Fitting a helical minibinder to ribosomal protein uL24

The site on bacterial large ribosomal subunit protein uL24 posed a mixed chemical problem. Its strands and loops placed hydrophobic side chains among positively charged lysines, so a binder had to cover greasy surface without stranding charges away from water.

Target sequence: MFVKKGDKVRVIAGKDKGTEAVVLKALPKVNKVVVEGVAIIKKHQKPSTENPQGAIVEKEAPIHASNVQVLDKNGVAGRVGYKVVDGKKVRYNKKSGEVLD

Starting minibinder, 93 residues: SEDEELMDKLFNLFLKIIRTRSKEDKKEFKRLSKELDKLLKEDPNFDKDKVEELYLLMMAAFYDYREKYGSSEDDKGVDDLLFDFYFEVVINN

Every structure and outcome here came from computational prediction, not laboratory measurement. The starting binder met the target with helices 3 and 4 and served as the first baseline, meaning the best design so far, on which each swap was made.

Design 1. Phe87His changed a binder residue in helix 4 that rested against target Gln45 and Val57. With this swap, the binder was predicted to grip the target less well. No reliable bound arrangement emerged, so the contacts could not explain why histidine was unwelcome.

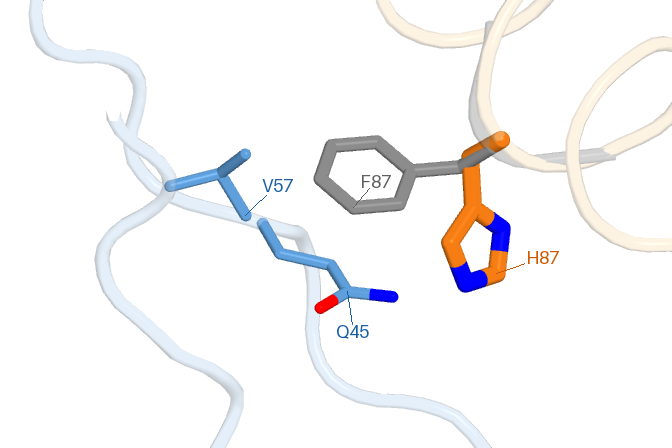
Phe87His beside target Gln45 and Val57, with the old side chain gray, the new one orange and target residues blue. In every panel, a dashed line is a polar contact in that particular model; the text counts only contacts that most of the models share.

Design 2. Leu57Asn replaced a helix 3 leucine lying against target Leu27, Lys29 and Val30. The variant was expected to fall short of the baseline in binding. It could not be placed confidently on the target, perhaps because a polar amide covered this largely hydrocarbon patch poorly.

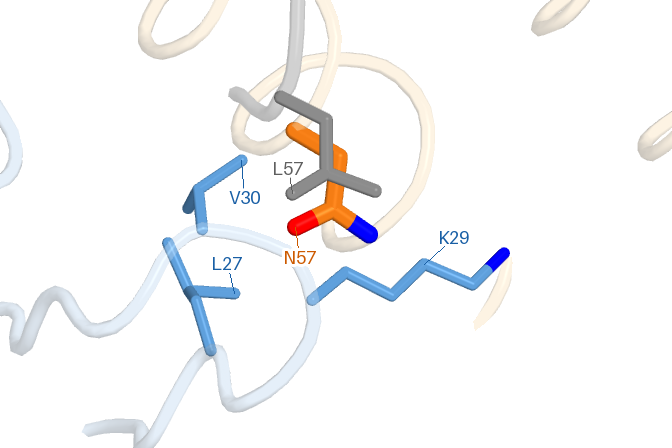
Leu57Asn with target Leu27, Lys29 and Val30.

Design 3. Ala60Ile enlarged a helix 3 residue that only grazed target Val30, Lys32 and Pro62. Introducing it brought a decline in predicted binding. The complex was left uncertain, but a light contact need not mean spare room, and branched isoleucine may have crowded the interface.

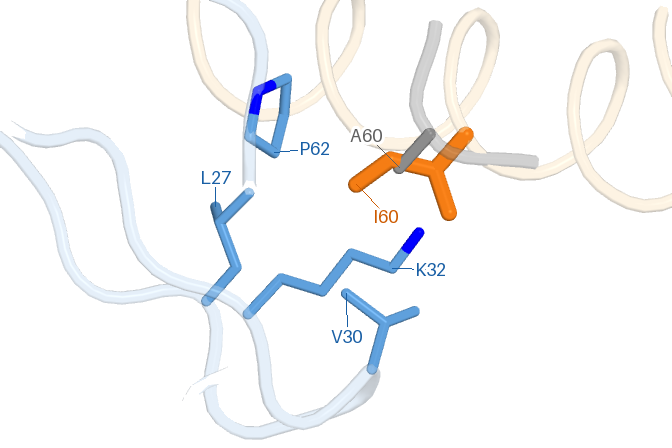
Ala60Ile among target Leu27, Val30, Lys32 and Pro62.

Design 4. Asp64Glu lengthened the helix 3 side chain that formed a salt bridge with target Lys32. The model indicated severely impaired binding, with no dependable placement. Since the charge was unchanged, geometry was the likely cause: one extra methylene can carry a carboxylate past its partner.

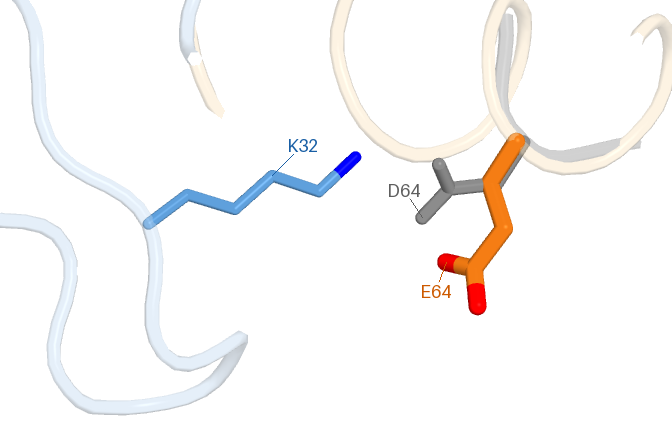
Asp64Glu beside target Lys32.

Design 5. Phe87Thr put a small polar residue in place of the helix 4 ring touching target Gln45 and Val57. The predicted outcome was essentially no change in affinity. Thr87 kept the Gln45 contact, while binder Phe83 and Tyr86 took up contact with Val57, plausibly compensating for the missing ring. The baseline stayed.

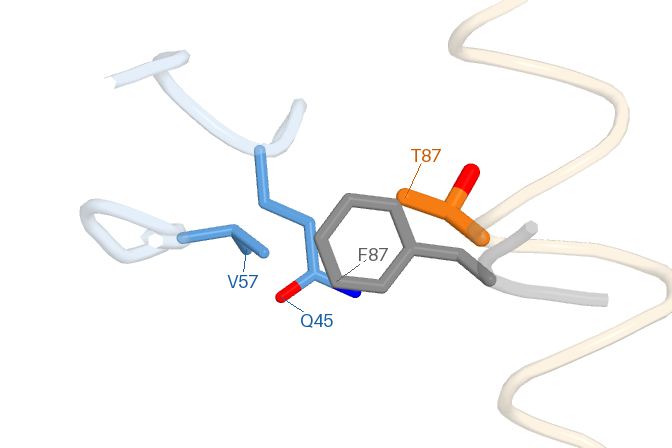
Phe87Thr with target Gln45 and Val57.

Design 6. Leu57Phe placed an aromatic ring where the binder's leucine met target Leu27, Lys29 and Val30. The prediction called for sharply reduced binding, and gave no trustworthy complex. Taken with the asparagine result, this suggested that the patch required leucine's size and shape as well as its greasiness.

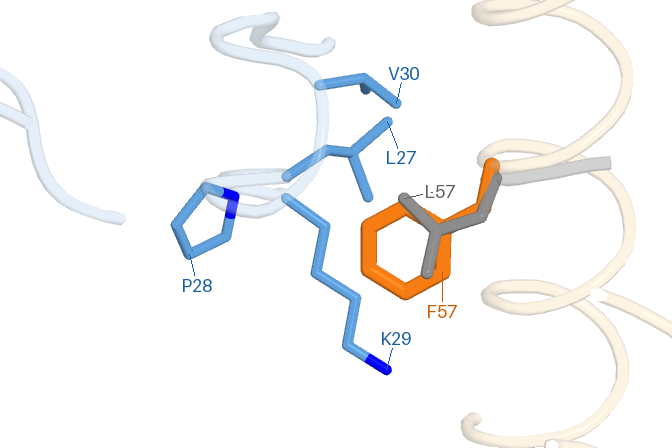
Leu57Phe near target Leu27, Pro28, Lys29 and Val30.

Design 7. Lys50Arg exchanged positive side chains at a helix 3 position without a steady target contact. This binder was predicted to hold the target about as well as the baseline, and was not kept. Arginine likewise found no lasting partner, probably explaining the tie, although binder Glu53 lost its salt bridge to target Lys25.

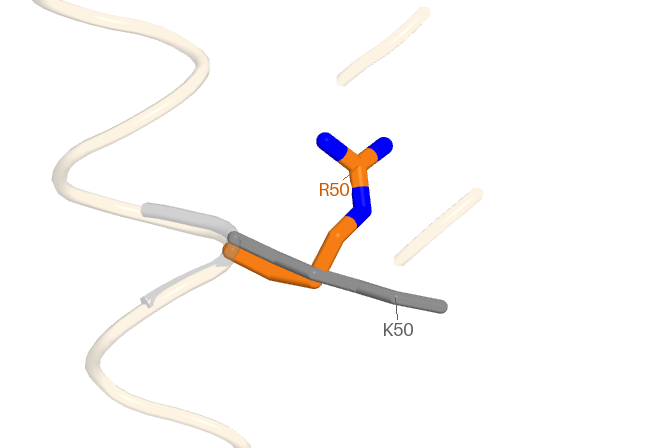
Lys50Arg, with no target residue close enough to draw.

Design 8. Leu56Ile altered a helix 3 residue nestled among target Lys25, Leu27, Val34 and Pro62. The variant was expected to bind less well than the baseline, and its position on the target was unresolved. These isomers are similarly hydrophobic, so moving the branch toward the backbone probably spoiled the fit or strained the helix.

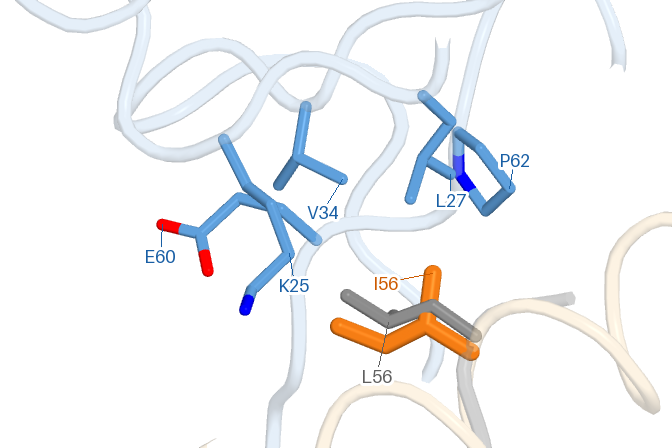
Leu56Ile among target Lys25, Leu27, Val34 and Pro62.

Design 9. Glu53Met removed a helix 3 carboxylate; the glutamate had lain along target Lys25 and Leu27 and paired with the lysine's charge. The swap produced a drop in computed binding, with no convincing bound structure. An acidic residue may have suited this lysine-rich neighborhood, even though design 7 had tolerated losing the specific bridge.

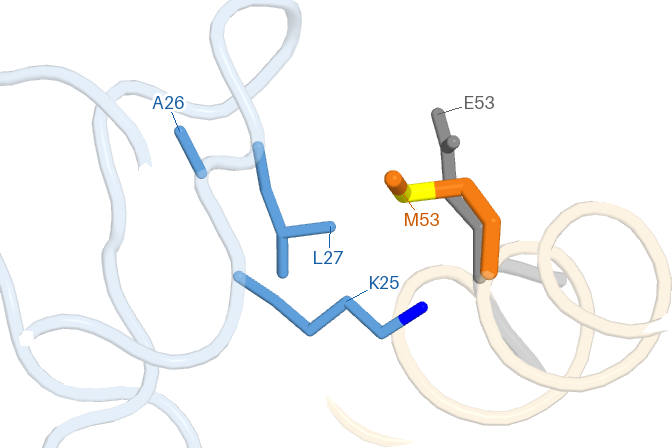
Glu53Met beside target Lys25, Ala26 and Leu27.

Design 10. Glu53Trp put an indole ring at the same binder position, where glutamate touched target Lys25 and Leu27. The model returned greatly impaired binding and could not settle on an arrangement. Both replacements removed the charge, and tryptophan's rigid bulk perhaps added a second penalty.

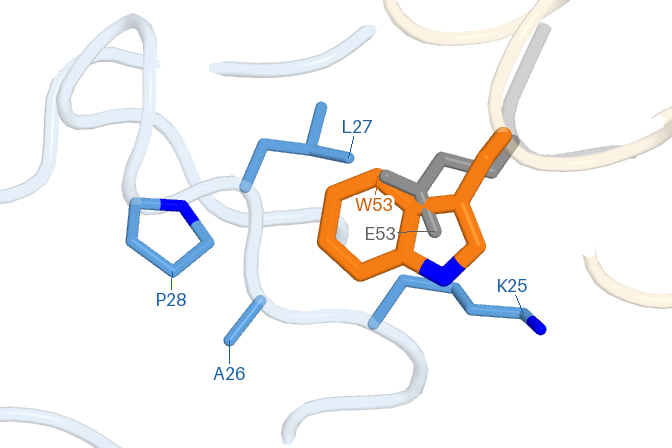
Glu53Trp beside target Lys25, Ala26, Leu27 and Pro28.

Design 11. Tyr63Gln replaced a helix 3 ring that just brushed target Ile41. The predicted outcome was a large gain in affinity, and this design became the baseline. Gln63 hydrogen-bonded to target Lys32 and the backbone of target Pro62, while binder Ala60 settled against target Val30. The slimmer amide probably satisfied polar groups while letting the helix sit more snugly.

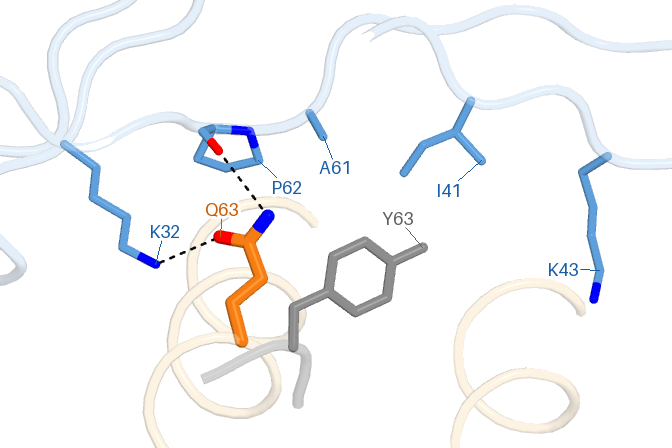
Tyr63Gln among target Lys32, Ile41, Lys43, Ala61 and Pro62.

Design 12. Gln63Arg changed the binder residue now bonded to target Lys32 and the Pro62 backbone. The call was for much weaker predicted binding, without a credible complex. Arginine's side chain cannot accept a hydrogen bond from lysine and would probably repel it. Like tyrosine, it may also have been too large.

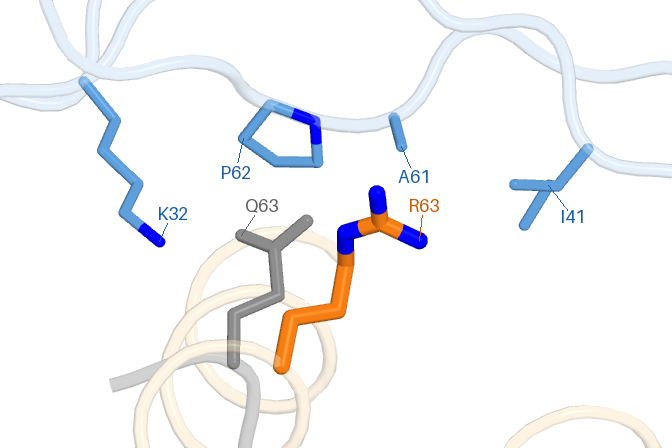
Gln63Arg with target Lys32, Ile41, Ala61 and Pro62.

Design 13. Glu67Ala trimmed a helix 3 residue that had no persistent partner on the target. With alanine, the binder's modelled grip was about the same. The new residue made no steady contact either, suggesting that this position lay outside the working interface. The baseline kept its glutamate.

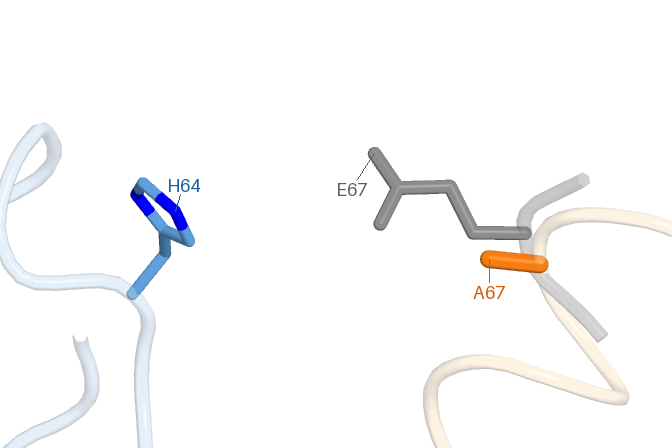
Glu67Ala near target His64.

Design 14. Phe87Gln replaced the helix 4 ring, which in this baseline leaned on target Gln45. The variant was expected to roughly equal the baseline in binding, and was not carried forward. Glutamine preserved that contact, as threonine had. A ring thus seemed dispensable here, leaving histidine's penalty unexplained.

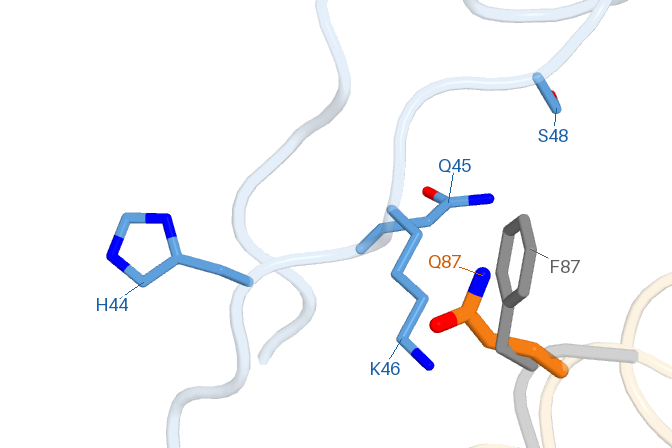
Phe87Gln near target His44, Gln45, Lys46 and Ser48.

Design 15. Phe83Trp enlarged a helix 4 ring lying against target Lys43. Introducing it improved predicted binding, and it joined Gln63 in the baseline. Trp83 spread across target Ile41, Lys42 and Lys43, so the broader ring probably helped by covering more hydrocarbon, including the lysine stems. Elsewhere, binder Tyr55 met target Lys59 and binder Phe87 met Lys43. Against those gains, binder Lys76 came near the like charge of Lys43, and binder Asp49 lost its backbone hydrogen bond with target Lys25.

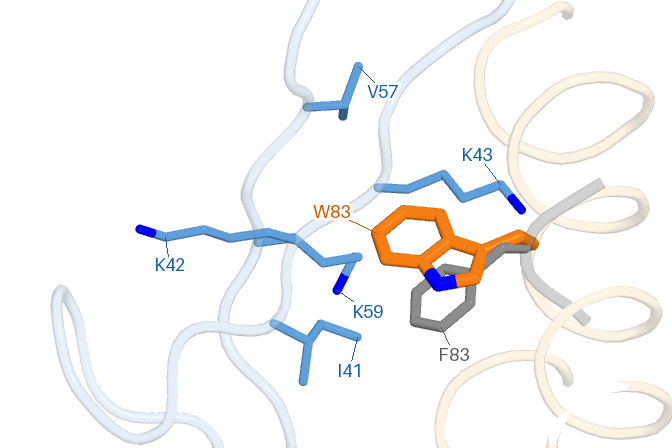
Phe83Trp among target Ile41, Lys42, Lys43, Val57 and Lys59.

Design 16. Tyr55Phe removed the hydroxyl from the helix 3 ring resting on target Lys59. The model indicated improved binding, and the swap was kept. Phe55 only skimmed Lys59, but binder Glu53 and Asp79 regained salt bridges to target Lys25 and Lys43, respectively, and binder Lys76 no longer sat close to Lys43. Binder Asp80 lost a bridge to Lys43, and Trp83 lost contact with target Lys42. The local contact did not explain the gain, which may have come from this wider adjustment.

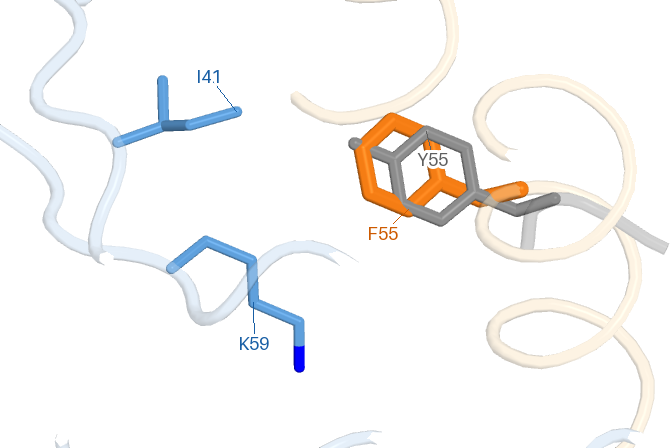
Tyr55Phe beside target Ile41 and Lys59.

Design 16 was the best overall, combining Tyr63Gln, Phe83Trp and Tyr55Phe. It was predicted to bind far better than the start, with a confidently modelled interface.

Final sequence: SEDEELMDKLFNLFLKIIRTRSKEDKKEFKRLSKELDKLLKEDPNFDKDKVEELFLLMMAAFQDYREKYGSSEDDKGVDDLLWDFYFEVVINN

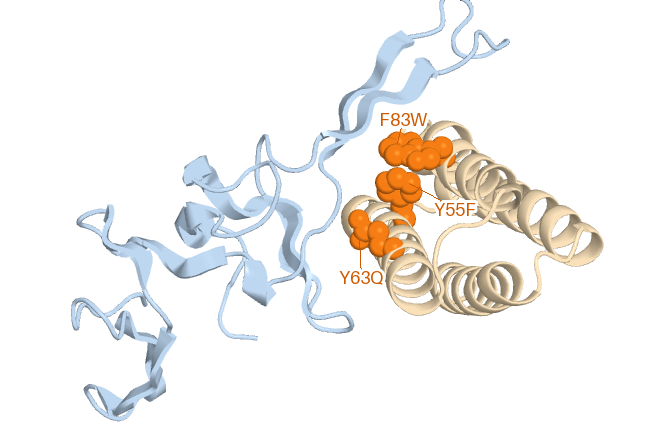
The final complex, with the target pale blue, the binder pale orange and side chains differing from the start as orange spheres.

The predictions favored a closely fitted hydrophobic center on binder helix 3. Leu56 and Leu57 covered the patch around target Leu27, Met59 lay on target Ile41, Ala61 and Pro62, and small Ala60 fitted against target Val30. Around this center they favored polar partners for the target's lysines: Gln63 and Asp64 for Lys32, and Glu53 for Lys25. Binder Glu52 and Asp79 also paired with target Lys59 and Lys43, though, like Met59, they were never varied. Tryptophan was preferred at binder position 83 on helix 4, and phenylalanine at 55, while 87 accepted phenylalanine, threonine or glutamine.

The changes to avoid, by these predictions, were extra bulk at binder position 57 or 60, a polar residue at 57, altered branching at 56, a longer acid at 64, hydrophobic replacements at 53, tyrosine or arginine at 63, and histidine at 87.